Engineer: The target is a Sel1 repeat family protein from Flavobacteriaceae.

Target sequence: MKLLKKTNFYLLILFLSFQQLHSQNKCFTEKTVKFHKESKHKEKIFNWLIEAAEANYAYAIHDLGLLYVRGNNKTPINFKKAYNYFEKSAYLGIHNSMRSLGILWQYGDGRKVNLSKAYAWYKLAGDFVPTNWDEWHMPRSKVFMFKKLAPNLARKMTPKQIKYGKKYYKKIKSKVKCNFNLWINKNIKNRN

Starting minibinder sequence: MEIEEKKKKAKEVYKELKKSEEKEEFLKNLSEVFELLVEISPEFSKKQQFILGDLNQAYADFVRVLRRGMSEEEFKEFKKEIVKKVKELL

The predicted pose of the binder on its target:
Amino acid sequence: MKLLKKTNFYLLILFLSFQQLHSQNKCFTEKTVKFHKESKHKEKIFNWLIEAAEANYAYAIHDLGLLYVRGNNKTPINFKKAYNYFEKSAYLGIHNSMRSLGILWQYGDGRKVNLSKAYAWYKLAGDFVPTNWDEWHMPRSKVFMFKKLAPNLARKMTPKQIKYGKKYYKKIKSKVKCNFNLWINKNIKNRN
Amino acid sequence: MEIEEKKKKAKEVYKELKKSEEKEEFLKNLSEVFELLVEISPEFSKKQQFILGDLNQAYADFVRVLRRGMSEEEFKEFKKEIVKKVKELL
Repeated sequence: MKLLKKTNFYLLILFLSFQQLHSQNKCFTEKTVKFHKESKHKEKIFNWLIEAAEANYAYAIHDLGLLYVRGNNKTPINFKKAYNYFEKSAYLGIHNSMRSLGILWQYGDGRKVNLSKAYAWYKLAGDFVPTNWDEWHMPRSKVFMFKKLAPNLARKMTPKQIKYGKKYYKKIKSKVKCNFNLWINKNIKNRN
Repeated sequence: MEIEEKKKKAKEVYKELKKSEEKEEFLKNLSEVFELLVEISPEFSKKQQFILGDLNQAYADFVRVLRRGMSEEEFKEFKKEIVKKVKELL
């Protein structure tokens, strides 16, 4: 009886892991990845970013968050909107948005400083930074930057703050719908 | 190496970055100064943290275009953008 329950539990875990992996692969397509890769340094006007963000182009959502951090003549700085766009993009698996949320919590823009939440977002960014993308050649120092975000912040945190940060990390990690590293690994193998 | 020594070294590498006329020489200096800036970055202001993110993206784009075959015109545009962002972090 317990052996059968244990076997069913393992099959459930495997099934849930498969569904999560499959769902994450749907977030990134050749179109949305190619769009980001080919955007280069071209000017990104506000209306174009809005249209792309409504189509869930996760990198366009991140860039819209950056626009609200920086502001311009037509779009004043708005850290609340920036946070909302970064959060949407982060839950679509964008490591740059996870870092940006960490920054907003660390410096308290539009909200009270919370190092535990900053730590959690920084840790998530380190987990989601692309690491083995030969076609796009990810510089080792770029990966290093992302991997050091949470440890560097932890040097300024109490053990209690770190404990809460790790708890919050588990919460936000469970909400991430997409994983770019899983998409890369699947698509690299299929092409080679 | 202490933070102040890293800042001094970053300023020295920045001068070499600006002088770099060859793409591979520029990449070598960019890699070195970027690593120093990451190590200094715990002291950065919020504005500097976002500039570092922009520099990180420009660095990744430079490497990608370099591997595909970068024109001299593209190199000049990348160099102008990257040098400006590095200076803003010094």

Analyst: Both the structures and the binding effects inferred from them are computed predictions, not measurements.

Engineer: What happens with p.Gln49Ser and p.Leu52Ile together, in the binder's third helix?

Analyst: Gln49 hydrogen-bonds to target Arg99 and Tyr107 and rests against Ile103, while binder Leu52 meets target Met145. The pair is predicted to impair binding, so the starting design remains the running best. The variant has no reliable placement, and neither mutation can be blamed alone.

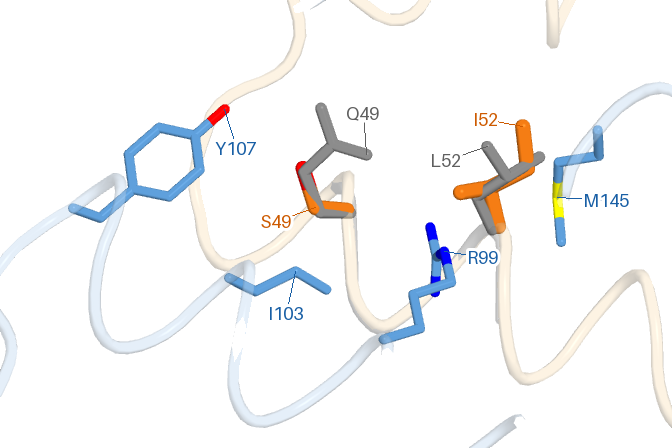
Mutations p.Gln49Ser and p.Leu52Ile are overlaid on the earlier pose near target Arg99, Ile103, Tyr107 and Met145, with old side chains gray, new ones orange and target residues blue. Dashes in these pictures mark polar contacts in a single prediction; the description keeps to bonds found in a majority of the models.

Engineer: And p.Arg64Tyr, farther along that helix?

Analyst: Arg64 lies against target Lys37 and hydrogen-bonds to its backbone. Tyrosine is predicted to be damaging and is dropped. The pose is uncertain, but a rigid ring may be unable to replace arginine's flexible reach.

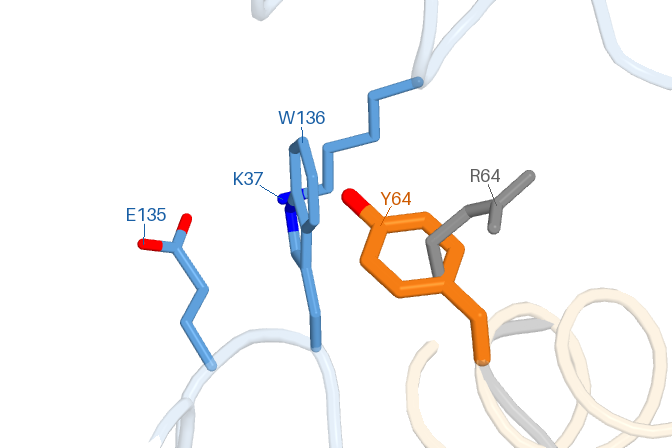
Mutation p.Arg64Tyr is overlaid on the earlier pose near target Lys37, Glu135 and Trp136.

Engineer: What about p.Arg67Lys, also in helix 3?

Analyst: Arg67 hydrogen-bonds to the backbone of target Asp134. This variant is predicted to impair binding and is set aside. No dependable pose emerges, though the result suggests that positive charge alone cannot replace arginine's branched, hydrogen-bonding tip.

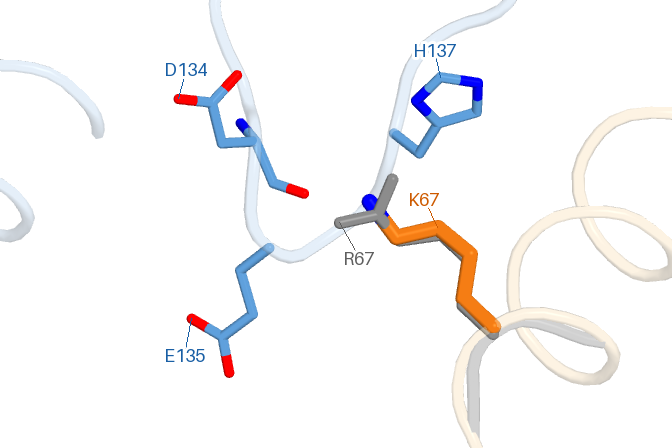
Mutation p.Arg67Lys is overlaid on the earlier pose near target Asp134, Glu135 and His137.

Engineer: How does p.Asn56Gly fare?

Analyst: Asn56, midway along helix 3, presses against target Lys142 and Met145. Glycine is predicted to improve binding greatly, and this variant becomes the running best. Gly56 only grazes target Lys142, which now contacts binder Phe34 and hydrogen-bonds to binder Gln57. Glycine usually costs helix stability, but removing the side chain here may let its neighbours fit the target more closely.

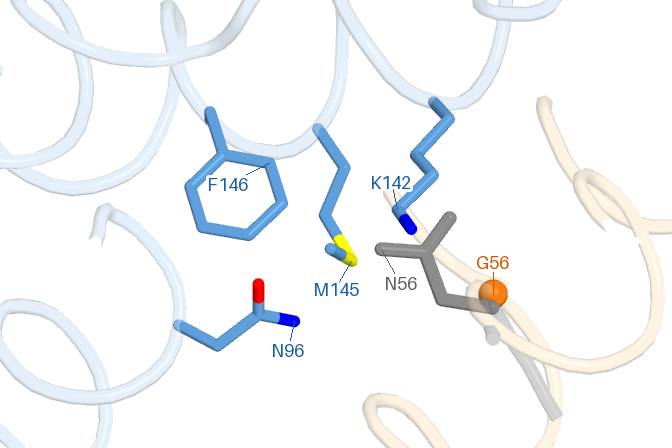
Mutation p.Asn56Gly is shown with target Asn96, Lys142, Met145 and Phe146.

Engineer: With Gly56 in place, what does p.Leu52Asp do?

Analyst: Leu52 makes a hydrophobic contact with target Met145. Aspartate is predicted to be severely damaging, so leucine stays. The variant cannot be placed with confidence; a likely problem is the cost of burying a charge against methionine.

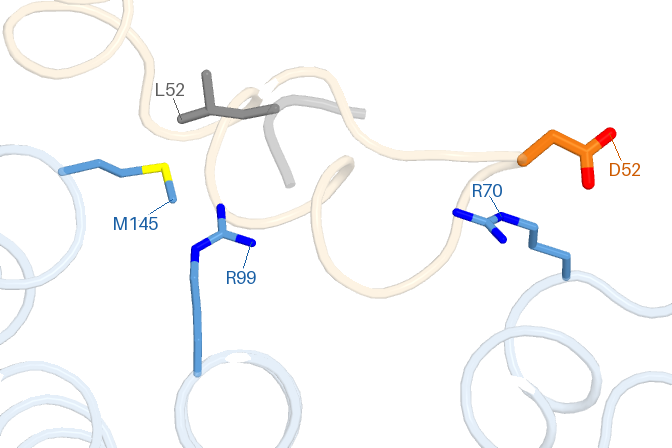
Mutation p.Leu52Asp is overlaid on the earlier pose near target Arg70, Arg99 and Met145.

Engineer: What about p.Phe50Met with p.Tyr59Phe, both in helix 3?

Analyst: Phe50 nestles among target Leu66, Val69, Phe86, Ser100 and Ile103, and binder Tyr59 touches target Pro139. The pair is predicted to be tolerated, leaving the running best unchanged. Met50 contacts target Arg70 instead of that pocket, while Phe59 keeps target Pro139 and adds Ser141. Binder Glu35 and Arg64 gain hydrogen bonds, and Phe34 loses target Lys142, so gains may offset losses.

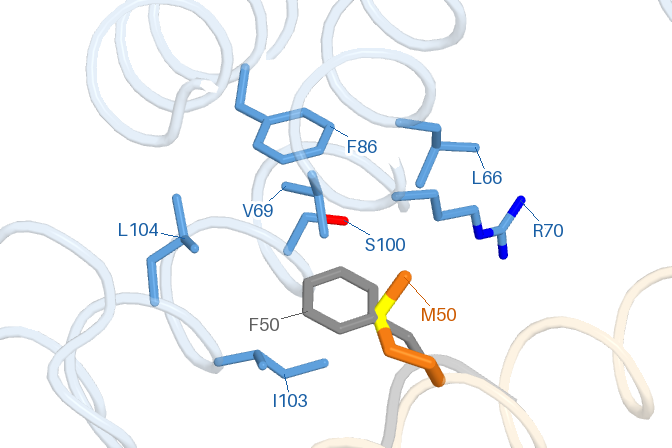
Mutation p.Phe50Met is shown with target residues including Leu66, Val69, Arg70, Phe86 and Ile103.

Engineer: And p.Glu35Gln with p.Phe50Gln?

Analyst: Glu35, in helix 2, only brushes target Ser141, while Phe50 occupies the largely hydrophobic pocket. Together the mutations are predicted to impair binding sharply, and neither is kept. There is no trustworthy pose. A polar amide may suit the pocket poorly, but its effect cannot be separated from that of Gln35.

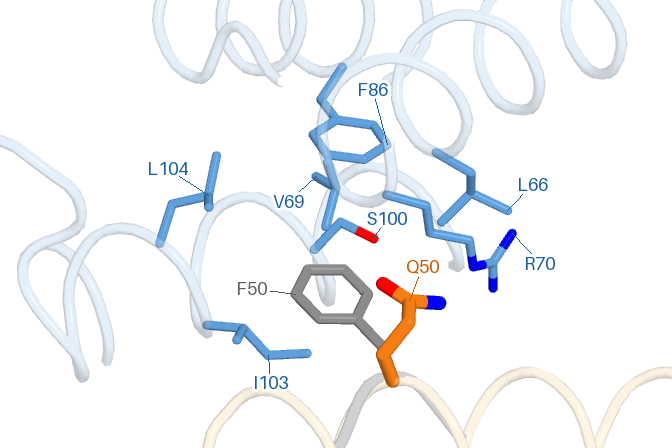
Mutation p.Phe50Gln is overlaid on the earlier pose near target Leu66, Val69, Phe86 and Ile103.

Engineer: What does p.Tyr59Leu do alone?

Analyst: Tyr59 leans on target Pro139. Leucine is predicted to be advantageous and joins the running best. It keeps that contact, while binder Glu35 hydrogen-bonds to target Ser141 and binder Val38 reaches target Lys148. Binder Phe34 loses target Lys142, and Gln49 loses a hydrogen bond to target Arg99. The smaller side chain may let helix 2 settle differently.

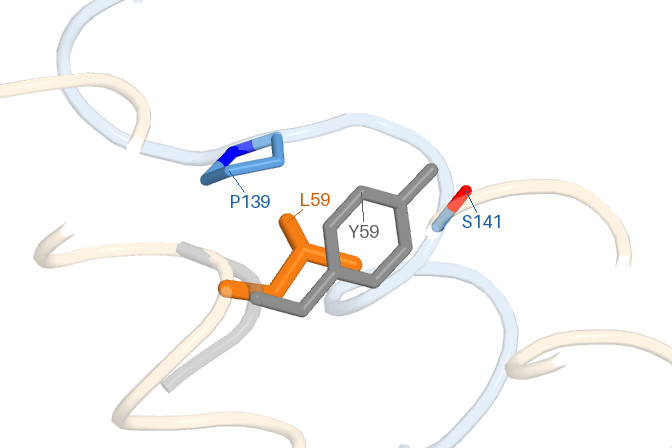
Mutation p.Tyr59Leu is shown with target Pro139 and Ser141.

Engineer: How about p.Ser31Gln in helix 2?

Analyst: Ser31 scarcely reaches target Ser141. The mutation is predicted to be neutral and is not carried forward. Glutamine extends to hydrogen-bond with target Glu135, but that bond may offer little over bonding to water.

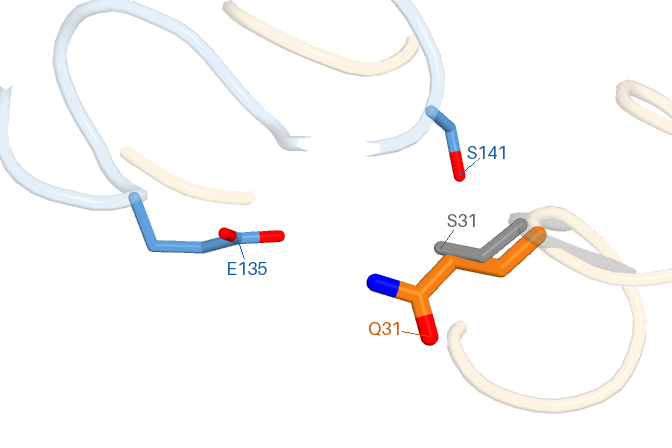
Mutation p.Ser31Gln is shown with target Glu135 and Ser141.

Engineer: And p.Ser31Lys together with p.Lys46Ser?

Analyst: Ser31 again has only its marginal contact. Lys46, in helix 3, lies against target Tyr107 and forms a salt bridge with Asp109. The pair is predicted to improve binding, and both enter the running best. Lys31 forms a salt bridge with target Glu135, while Ser46 keeps target Tyr107 and hydrogen-bonds to Asp109.

Elsewhere in the binder, Phe50 adds target Leu104, Val63 shifts from target Pro139 to Glu135, and Arg67 loses a hydrogen bond to target His137. The new charge pair and fuller pocket packing are plausible reasons, but neither mutation is isolated.

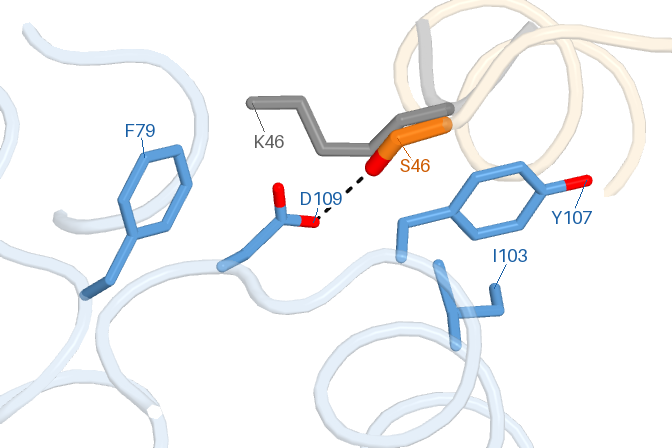
Mutation p.Lys46Ser is shown with target Phe79, Ile103, Tyr107 and Asp109.

Engineer: What happens with p.Glu35Leu?

Analyst: Glu35 now hydrogen-bonds to target Ser141 and touches Phe144. Leucine is predicted to be tolerated but is not adopted. It touches both without the hydrogen bond, and binder Val63 loses target Glu135. Nonpolar packing seems an adequate substitute here.

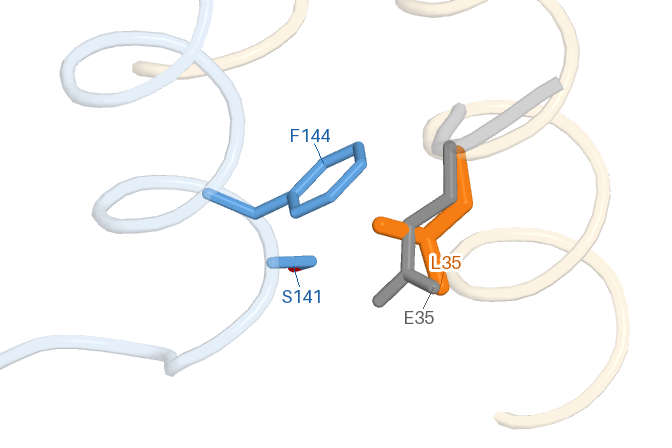
Mutation p.Glu35Leu is shown with target Ser141 and Phe144.

Engineer: What about p.Ser46Leu?

Analyst: Ser46 contacts target Tyr107 and Asp109. Predicted binding is essentially unchanged, so serine stays. Leucine touches both and adds target Phe79 and Ile103, while binder Val38 gains a backbone hydrogen bond to target Asn152. These gains may simply balance the lost hydrogen bond to Asp109.

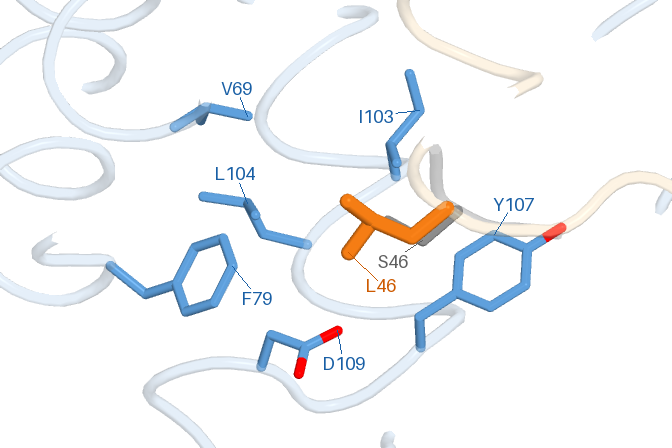
Mutation p.Ser46Leu is shown with target residues including Phe79, Ile103, Tyr107 and Asp109.

Engineer: How does p.Gln49Asn compare?

Analyst: Gln49 rests against target Ile103 and Tyr107, hydrogen-bonding to that tyrosine and, through its backbone, to target Arg99. The shorter amide is predicted to be tolerated, and the running best stands. It loses the packing against Tyr107 but preserves both hydrogen bonds, which may be what matters.

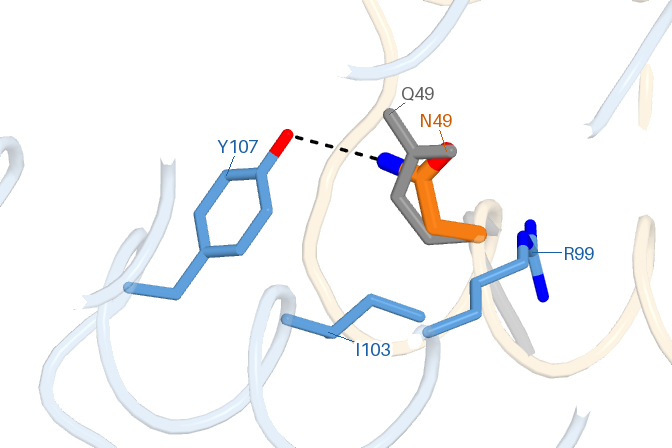
Mutation p.Gln49Asn is shown with target Arg99, Ile103 and Tyr107.

Engineer: And p.Glu39Asp, in helix 2?

Analyst: Glu39 sits against target Phe144. Aspartate is predicted to make little difference and is not kept. It retains that contact and adds a salt bridge with target Lys148, perhaps too exposed to contribute much.

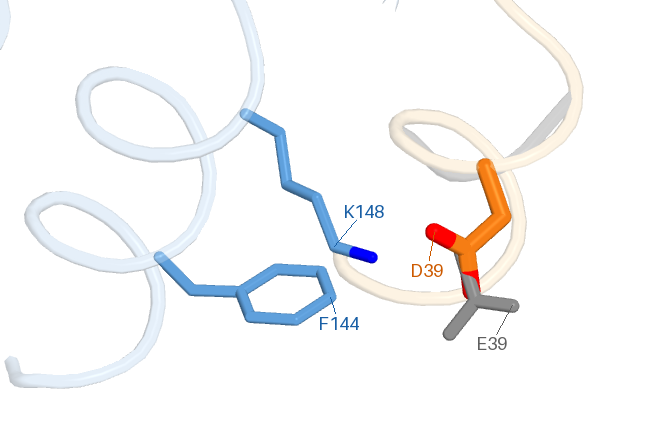
Mutation p.Glu39Asp is shown with target Phe144 and Lys148.

Engineer: What does p.Glu39Arg do?

Analyst: Starting from the same glutamate beside target Phe144, the charge reversal is predicted to be damaging, so Glu39 remains. Arginine still touches Phe144, but binder Glu35, Val38 and Val63 lose target Phe144, Lys148 and Glu135, respectively. Repulsion from Lys148 could explain why either acid fares better.

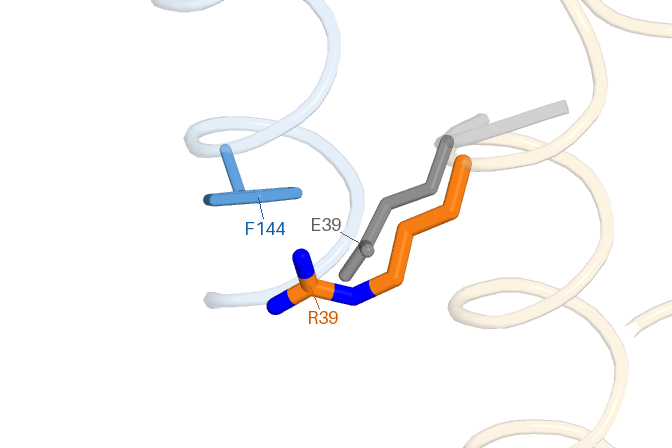
Mutation p.Glu39Arg is shown with target Phe144.

Engineer: What about p.Ser46Asn with p.Asp54Ala?

Analyst: Ser46 touches target Tyr107 and hydrogen-bonds to Asp109, while binder Asp54, also in helix 3, forms a salt bridge with target Arg70. This variant is predicted to impair binding and is dropped. Asn46 preserves serine's interactions and binder Val63 regains target Pro139, but Ala54 has no consistent partner. The missing salt bridge is the likelier cause, though no variant isolates it.

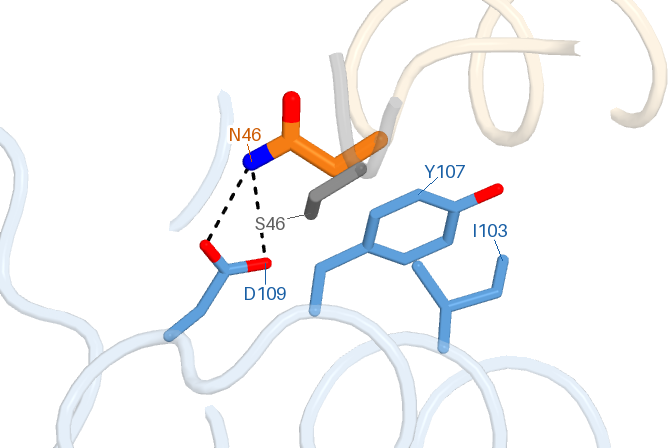
Mutation p.Ser46Asn is shown with target Ile103, Tyr107 and Asp109.

Engineer: Which design is best overall?

Analyst: The one carrying p.Ser31Lys, p.Lys46Ser, p.Asn56Gly and p.Tyr59Leu. It is predicted to bind far better than the start, with a confidently modelled interface.

Final sequence: MEIEEKKKKAKEVYKELKKSEEKEEFLKNLKEVFELLVEISPEFSSKQQFILGDLGQALADFVRVLRRGMSEEEFKEFKKEIVKKVKELL

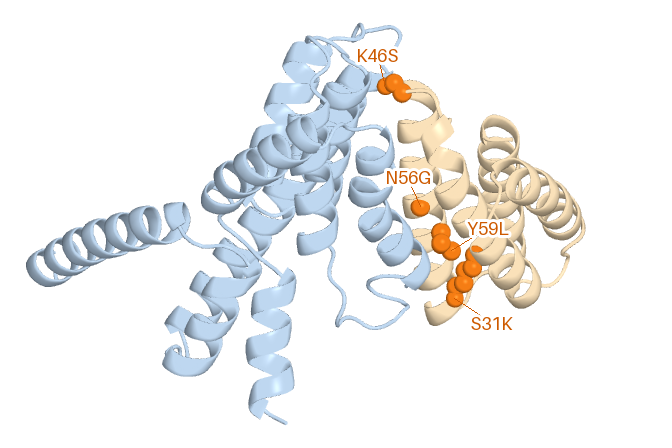
The final complex shows the target in pale blue and the binder in pale orange, with side chains that differ from the start as orange spheres.

Engineer: What does this target want from a binder?

Analyst: The predictions favor hydrophobic contacts from helices 2 and 3. Binder Phe50 fills the pocket around target Leu66, Phe86 and Ile103, while binder Phe34, Val38 and Leu52 gather around target Met145. They also favor less bulk at binder positions 56 and 59, with glycine at 56 giving the largest gain and leucine suiting 59.

Around that core, the favored design pairs binder Lys31 with target Glu135 and binder Asp54 with target Arg70. It keeps an amide at 49 for target Tyr107, and arginines at 64 and 67 against target Trp136. Binder positions 35 and 46 accept leucine as well as their polar residues, and 39 accepts either acid, so extra contacts need not improve predicted binding.

The predictions argue against aspartate at 52, arginine at 39, tyrosine at 64 and lysine at 67. On evidence from paired mutations only, they also discourage glutamine at 50, alanine at 54, and serine at 49 combined with isoleucine at 52.